Interviewer: This site mixes acidic and basic side chains with a few aromatic rings, so a binder has to pair charges while covering nonpolar surface. The target is a CENP-V/GFA domain-containing protein from Alphaproteobacteria, possibly just one domain of it.

The target sequence is MDKIYEGGCRCGAVRYKVEGAPQIVGLCHCAECRKETGSAFLHYADWPMDRFSVEGRYETYDGRSFCPRCGGTLFHLSEEESRAEIAIASLDAAPSAFTPHREGWIKRRESWLTACPEAEQFKEDPV

The starting design, a 79-residue minibinder, is LTLREYRRYLRRLRRLLRRAEDTSTRSMYRVLREMARASPEMREIYEEIREKYGRSGRSTALTIIKRLIKYLEREIRRQ

Computed backbone of the complex, before any changes:
């Protein structure tokens, strides 16, 4: 049976599960991802929508869903693409098992960060 | 949508367009999908452009942004 990974916001009001392996794992260094997370990059992974479930009330701003009680950044859901993009830092387990396969927008990578050794490097959008 | 909401969406789209050189296409579509959800008229613009110019990609996203800006400017003037 496929492994289940659990995550959620800091306060516990929003909880989610993803089942099995993600389709894509990456980092994005673009300006929106930095503002969205308050971090130097977004570490994300995509699951099929039918492998994702969530409980609790979340809100969405510009496509990024978050907990309105504690502010935790969680996921982006796309029904039209049947895809749940998880902000990996919101998973309960740290470190995660999800090593990036790609880095996008590396032209915006902070100078003190080094490239993930096995990730394909893209100046802008991954192809 | 209320006048306040029209103005809010317009400001967000203008910011997105100004920062396009630093914004991933993935992030652009996150914004556009949310706006398409907020209004049947914006949904129609979103889908029409994707049908005409391609369902994804950066140039399609930029076209949608520009068209939504014009739409919102028009709606605000009608108030």

Designer: The structures and binding effects are all computed, not measured, and may be mistaken. Every replacement is in the binder, and each design is compared with the current lead, initially the starting sequence.

Interviewer: Take serine 24 to isoleucine with glutamate 34 to lysine. Does this design match, exceed or fall short of the lead?

Designer: It falls short in predicted binding. Binder Ser24, in a loop, rests against target Cys30 and Trp105, while Glu34, in helix 2, hydrogen-bonds to the backbone of target Asp62 and Gly63. The new complex cannot be placed reliably, so the cause is unclear, and we keep the lead.

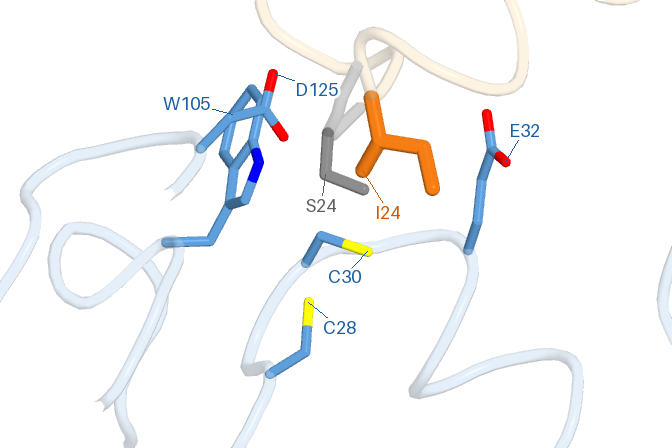
Serine 24 to isoleucine near target Cys30, Glu32 and Trp105, with the old side chain gray, the new one orange and target residues blue. Dashes in these pictures mark polar contacts in a single prediction; the description keeps to bonds found in a majority of the models.

Interviewer: With threonine 25 to arginine and glutamate 34 to leucine, does binding drop?

Designer: Yes, it is predicted to drop, and the binder's position is uncertain. Thr25, at the start of binder helix 2, hydrogen-bonds to target Asp125. Arginine may fit that spot poorly, and leucine's side chain cannot hydrogen-bond at all.

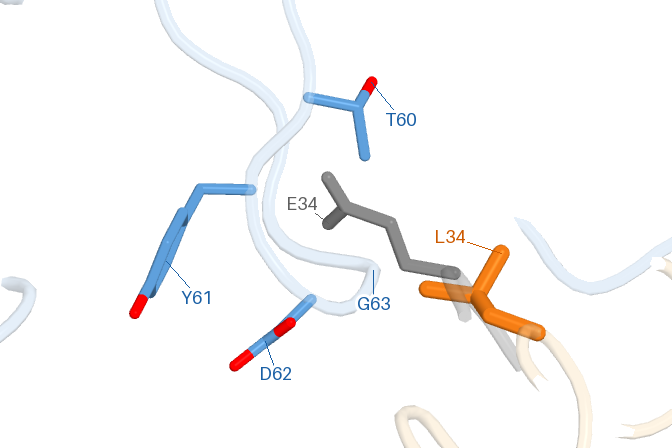
Glutamate 34 to leucine beside target Tyr61, Asp62 and Gly63.

Interviewer: Which way does binding move with threonine 23 to isoleucine and tyrosine 46 to methionine?

Designer: Downward, in the prediction, with no dependable arrangement to inspect. The binder's loop residue Thr23 touches target Glu32, and Tyr46, in helix 3, lies against and hydrogen-bonds to target Glu80. Methionine lacks tyrosine's hydroxyl, which could be the cost.

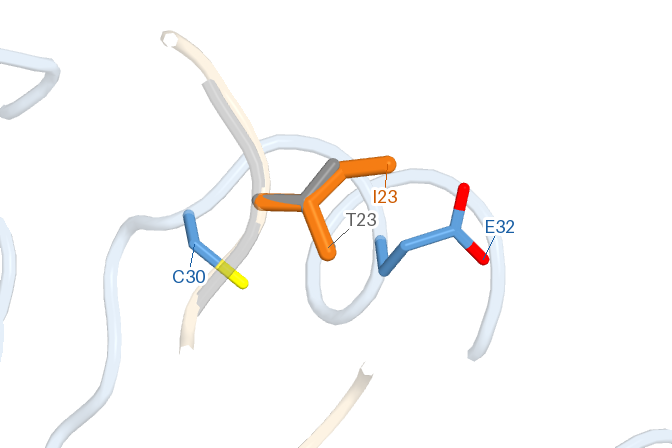
Threonine 23 to isoleucine near target Cys30 and Glu32.

Interviewer: Do arginine 12 to glutamate and glutamate 34 to lysine strengthen or weaken the complex?

Designer: They weaken the modelled complex and leave its geometry in doubt. Arg12, in binder helix 1, leans on target Tyr61 and forms a salt bridge with Asp62. Glutamate would presumably turn that attraction into repulsion.

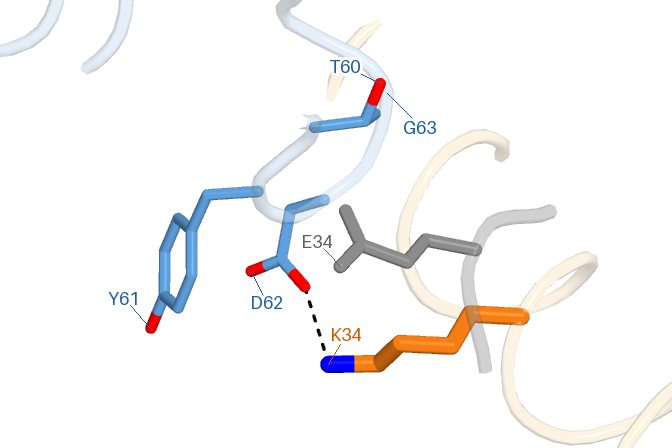
Glutamate 34 to lysine beside target Tyr61, Asp62 and Gly63.

Interviewer: How does threonine 23 to isoleucine with glutamate 34 to serine compare with the lead?

Designer: It exceeds it in predicted binding and becomes the current lead. Binder Ile23 keeps the contact with target Glu32. Ser34 gives up the backbone hydrogen bonds but still touches target Asp62, now without a competing negative charge. Binder Arg12 also gains a salt bridge to target Glu32. Relief of repulsion is plausible, but since designs with lysine or leucine at 34 fare worse, small size may matter too. Neither replacement is isolated.

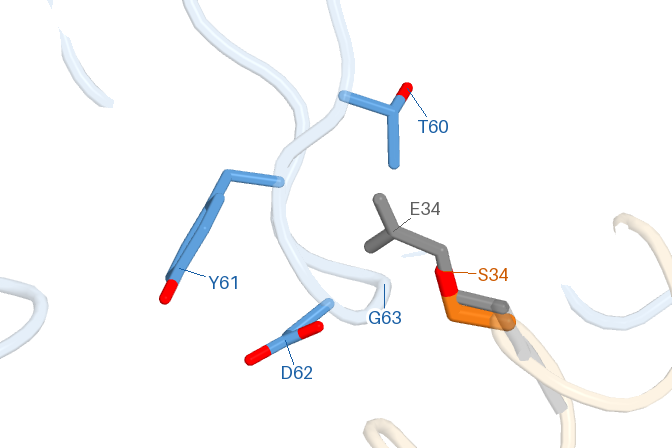
Glutamate 34 to serine beside target Tyr61, Asp62 and Gly63.

Interviewer: Does binding fall with arginine 19 to valine and serine 34 to glutamate?

Designer: Yes, computed binding falls, and no trustworthy complex emerges. Arg19, in binder helix 1, only grazes target Ala31. Restoring Glu34 would put an acid back beside target Asp62, a likely penalty, though valine may contribute.

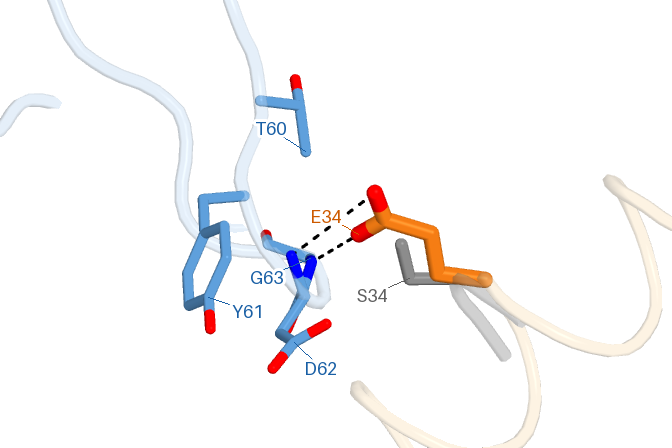
Serine 34 to glutamate beside target Tyr61, Asp62 and Gly63.

Interviewer: Where does binding go with tyrosine 6 to arginine and glutamate 21 to aspartate?

Designer: It stays about flat in the prediction, so the lead stands. Binder position 6, in helix 1, makes no lasting target contact either way. Loop position 21 hydrogen-bonds to target Arg108 through its own backbone, which aspartate preserves, although a nearby like charge, target Glu124, drops out of range.

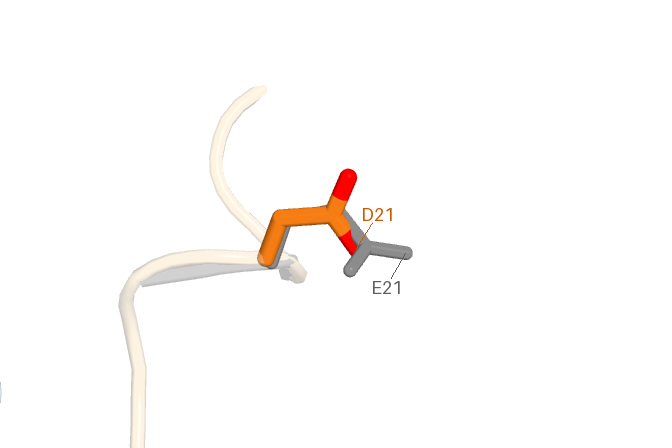
Glutamate 21 to aspartate, with no target residue close enough to be drawn.

Interviewer: Is the complex stronger or weaker with arginine 30 to threonine and arginine 33 to lysine?

Designer: Far weaker, as modelled, with no reliable placement. Both sit in binder helix 2. Arg30 forms salt bridges with target Glu36 and Glu85, while Arg33 pairs with Glu80 and Glu81 and hydrogen-bonds to His76. Threonine loses charge and reach. Lysine keeps the charge but lacks the broad guanidinium group that probably helps span several partners.

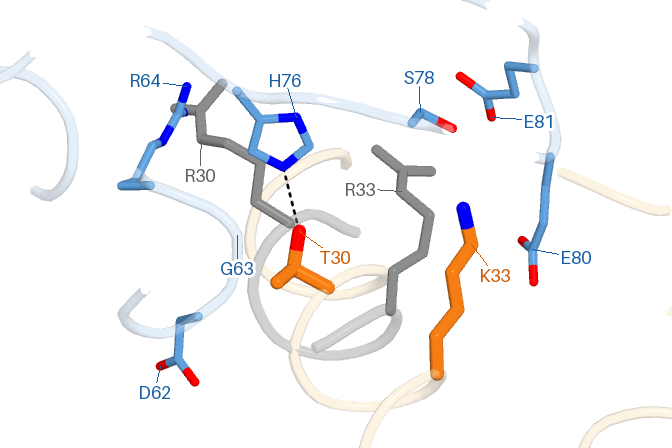
Arginine 30 to threonine and arginine 33 to lysine near target Arg64, His76, Glu80 and Glu81.

Interviewer: Do arginine 15 to lysine and arginine 26 to lysine retain, exceed or fall short of the lead's binding?

Designer: They are expected to fall short, and the docking is uncertain. Binder Arg15, in helix 1, sits near target Lys35, a like-charge pairing that lysine would not remove. Binder Arg26, in helix 2, lies on target Tyr44 and bridges Asp46 and Glu85, an arrangement lysine may struggle to reproduce.

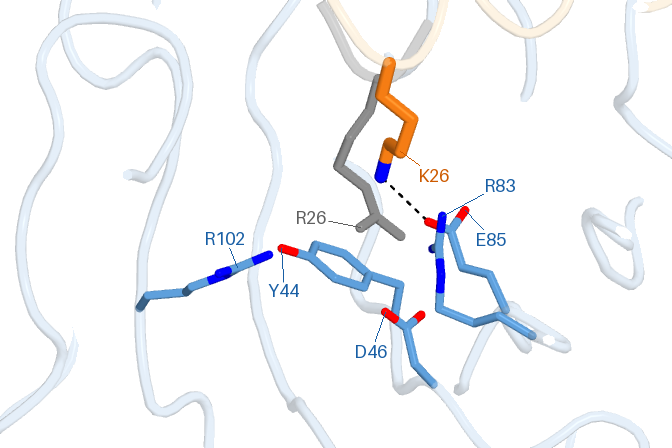
Arginine 26 to lysine among target Tyr44, Asp46, Arg83, Glu85 and Arg102.

Interviewer: Consider arginine 15 to tryptophan with methionine 35 to tyrosine. Does binding drop?

Designer: No, predicted binding climbs sharply, and this becomes the current lead. Binder Trp15 trades repulsion with target Lys35 for a broad ring laid across Ala31, Glu32 and Lys35. Even charged side chains offer carbon stems to cover. In binder helix 2, Met35 has no steady partner, whereas Tyr35 touches and hydrogen-bonds to target Asp62. Binder Arg8 also engages target Tyr61 and Asp62. Either replacement, or both, could explain the gain.

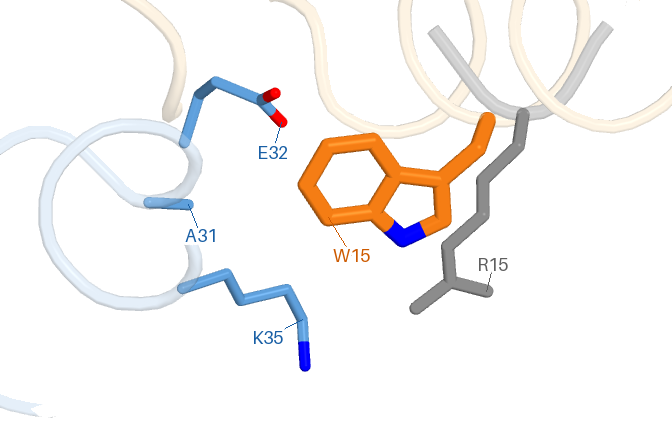
Arginine 15 to tryptophan beside target Ala31, Glu32 and Lys35.

Interviewer: Which direction does binding take with arginine 8 to valine and arginine 30 to tyrosine?

Designer: Steeply downward, by the prediction. Val8, in binder helix 1, loses arginine's hold on target Tyr61 and Asp62. Binder Tyr30 still touches target His76 and hydrogen-bonds to Arg83 and Glu85, but the salt bridges are gone. Binder Trp15 and Arg26 also lose packing. New hydrogen bonds apparently cannot cover those losses.

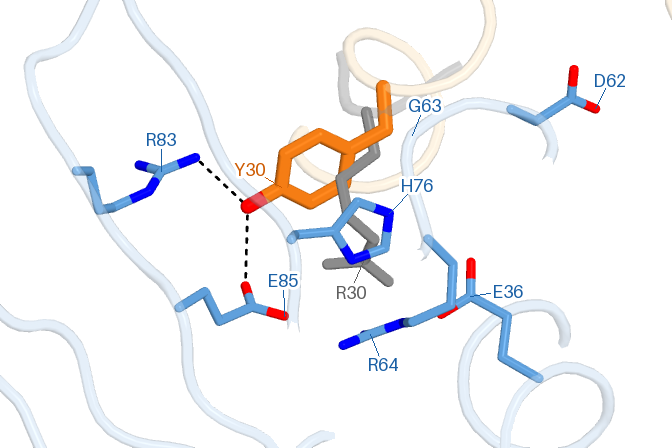
Arginine 30 to tyrosine among target Glu36, His76, Arg83 and Glu85.

Interviewer: Do arginine 8 to serine and arginine 37 to lysine tighten or loosen the complex?

Designer: They loosen it in the model. Binder Ser8 seems too short to reach target Tyr61 and Asp62, and Lys37, in helix 2, drops arginine's salt bridge to target Glu79. Binder Tyr35 also loses its hydrogen bond to target Asp62.

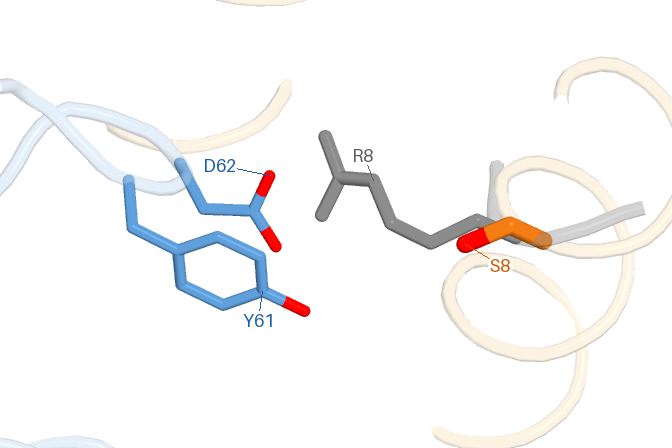
Arginine 8 to serine near target Tyr61 and Asp62.

Interviewer: How does serine 27 to alanine with serine 59 to lysine measure up?

Designer: It exceeds the lead's predicted binding, so both replacements carry forward. Binder position 27, in helix 2, touches target Glu32 before and after, and position 59, in helix 4, has no steady contact. The contacts don't explain the gain. Alanine might stabilize its helix, or lysine might add distant attraction to the acidic surface.

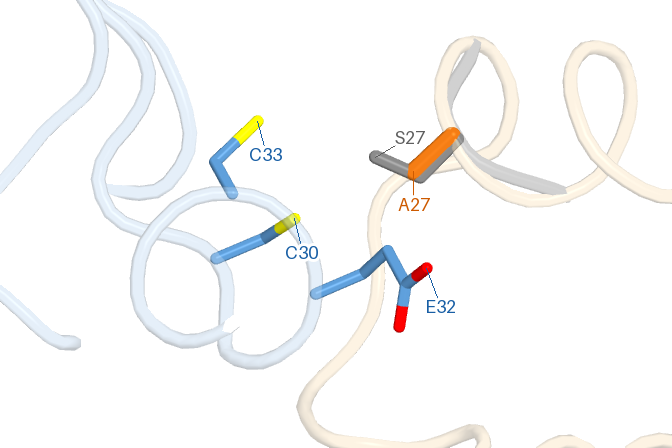
Serine 27 to alanine near target Cys30, Glu32 and Cys33.

Interviewer: Does binding decline with glutamate 21 to aspartate and alanine 27 to serine?

Designer: Yes, computed binding declines. Binder Asp21 keeps its backbone hydrogen bond to target Lys107 and adds one to Arg108, while Ser27 still touches target Glu32, so contacts offer no explanation. The earlier design with Asp21 is roughly neutral, which hints that losing alanine matters.

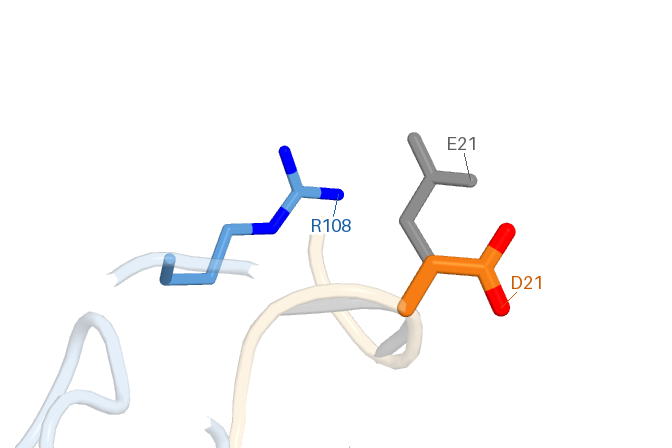
Glutamate 21 to aspartate near target Arg108.

Interviewer: Which way do arginine 12 to alanine and arginine 33 to methionine move binding?

Designer: A long way down, in the prediction. Binder Ala12 loses the links to target Glu32, Tyr61 and Asp62. Binder Met33 merely touches target Glu81, giving up arginine's salt bridges and its hydrogen bond to His76. Binder Arg19 picks up target Glu32, but Arg8 and Trp15 each lose part of their hold. Stripping charge from separate acidic patches is the likely cost.

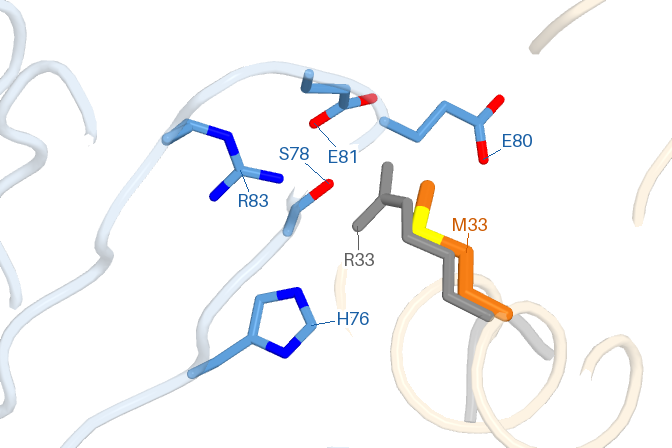
Arginine 33 to methionine near target His76, Ser78, Glu80 and Glu81.

Interviewer: Do leucine 16 to histidine and glutamate 21 to leucine strengthen or weaken the complex?

Designer: They are predicted to weaken it. Leu16, in binder helix 1, only brushes target Glu32, whereas histidine presses against it and adds a hydrogen bond. Binder Leu21 keeps the backbone bond to target Lys107. However, binder Arg12 loses packing against target Asp62, so the new bond may come at a neighbor's expense.

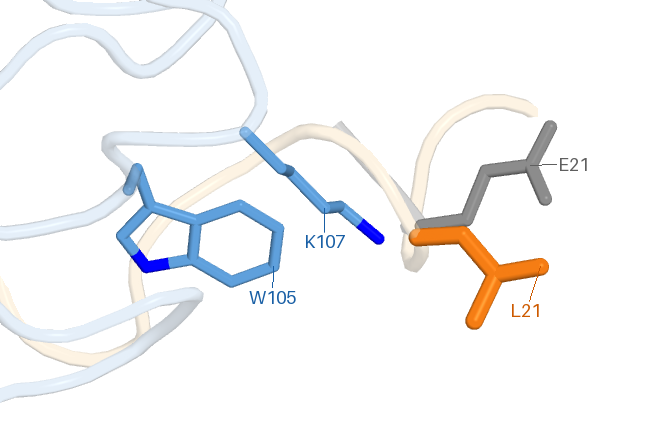
Glutamate 21 to leucine near target Trp105 and Lys107.

Interviewer: Does leucine 16 to valine with alanine 20 to serine match, beat or trail the lead?

Designer: It trails in expected binding. Binder Val16 loses the faint contact with target Glu32, while loop position 20 skims target Trp105 either way. Binder Arg12 no longer rests on target Tyr61. Both designs replacing Leu16 disturb Arg12, suggesting that leucine helps position it, though neither isolates that effect.

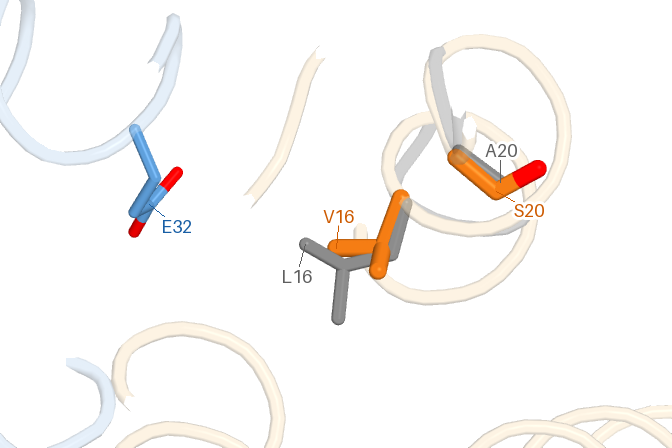
Alanine 20 to serine and leucine 16 to valine near target Glu32.

Interviewer: Which design is best overall?

Designer: The one carrying Trp15, Ile23, Ala27, Ser34, Tyr35 and Lys59. Its predicted binding is far better than the starting design's, and its interface is modelled with confidence.

Its sequence is LTLREYRRYLRRLRWLLRRAEDISTRAMYRVLRSYARASPEMREIYEEIREKYGRSGRKTALTIIKRLIKYLEREIRRQ

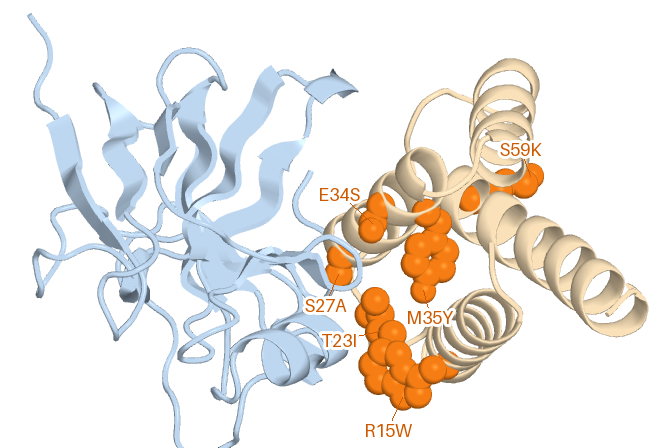
The whole final complex, with the target pale blue, the binder pale orange and side chains that differ from the start as orange spheres.

Interviewer: What does this target want from a binder?

Designer: The predictions favor arginines reaching its acidic patches. Binder Arg8 and Arg12 hold target Tyr61 and Asp62, Arg26 and Arg30 reach Asp46, Glu36 and Glu85, and Arg33 meets Glu80 and Glu81. Around them, the favored binder has tryptophan at 15 covering the target helix near Glu32 and Lys35, and a small neutral residue at 34 with tyrosine at 35 beside target Asp62. It keeps Ile23 and Ala27 against target Glu32, Leu16 in helix 1, and the hydroxyls of Thr25 and Tyr46 for target Asp125 and Glu80.

The predictions argue against placing an acid beside target Asp62, putting a long side chain at binder position 34, or trading the interface arginines away, even for lysine. Because the replacements come in pairs, each single-position preference remains an inference.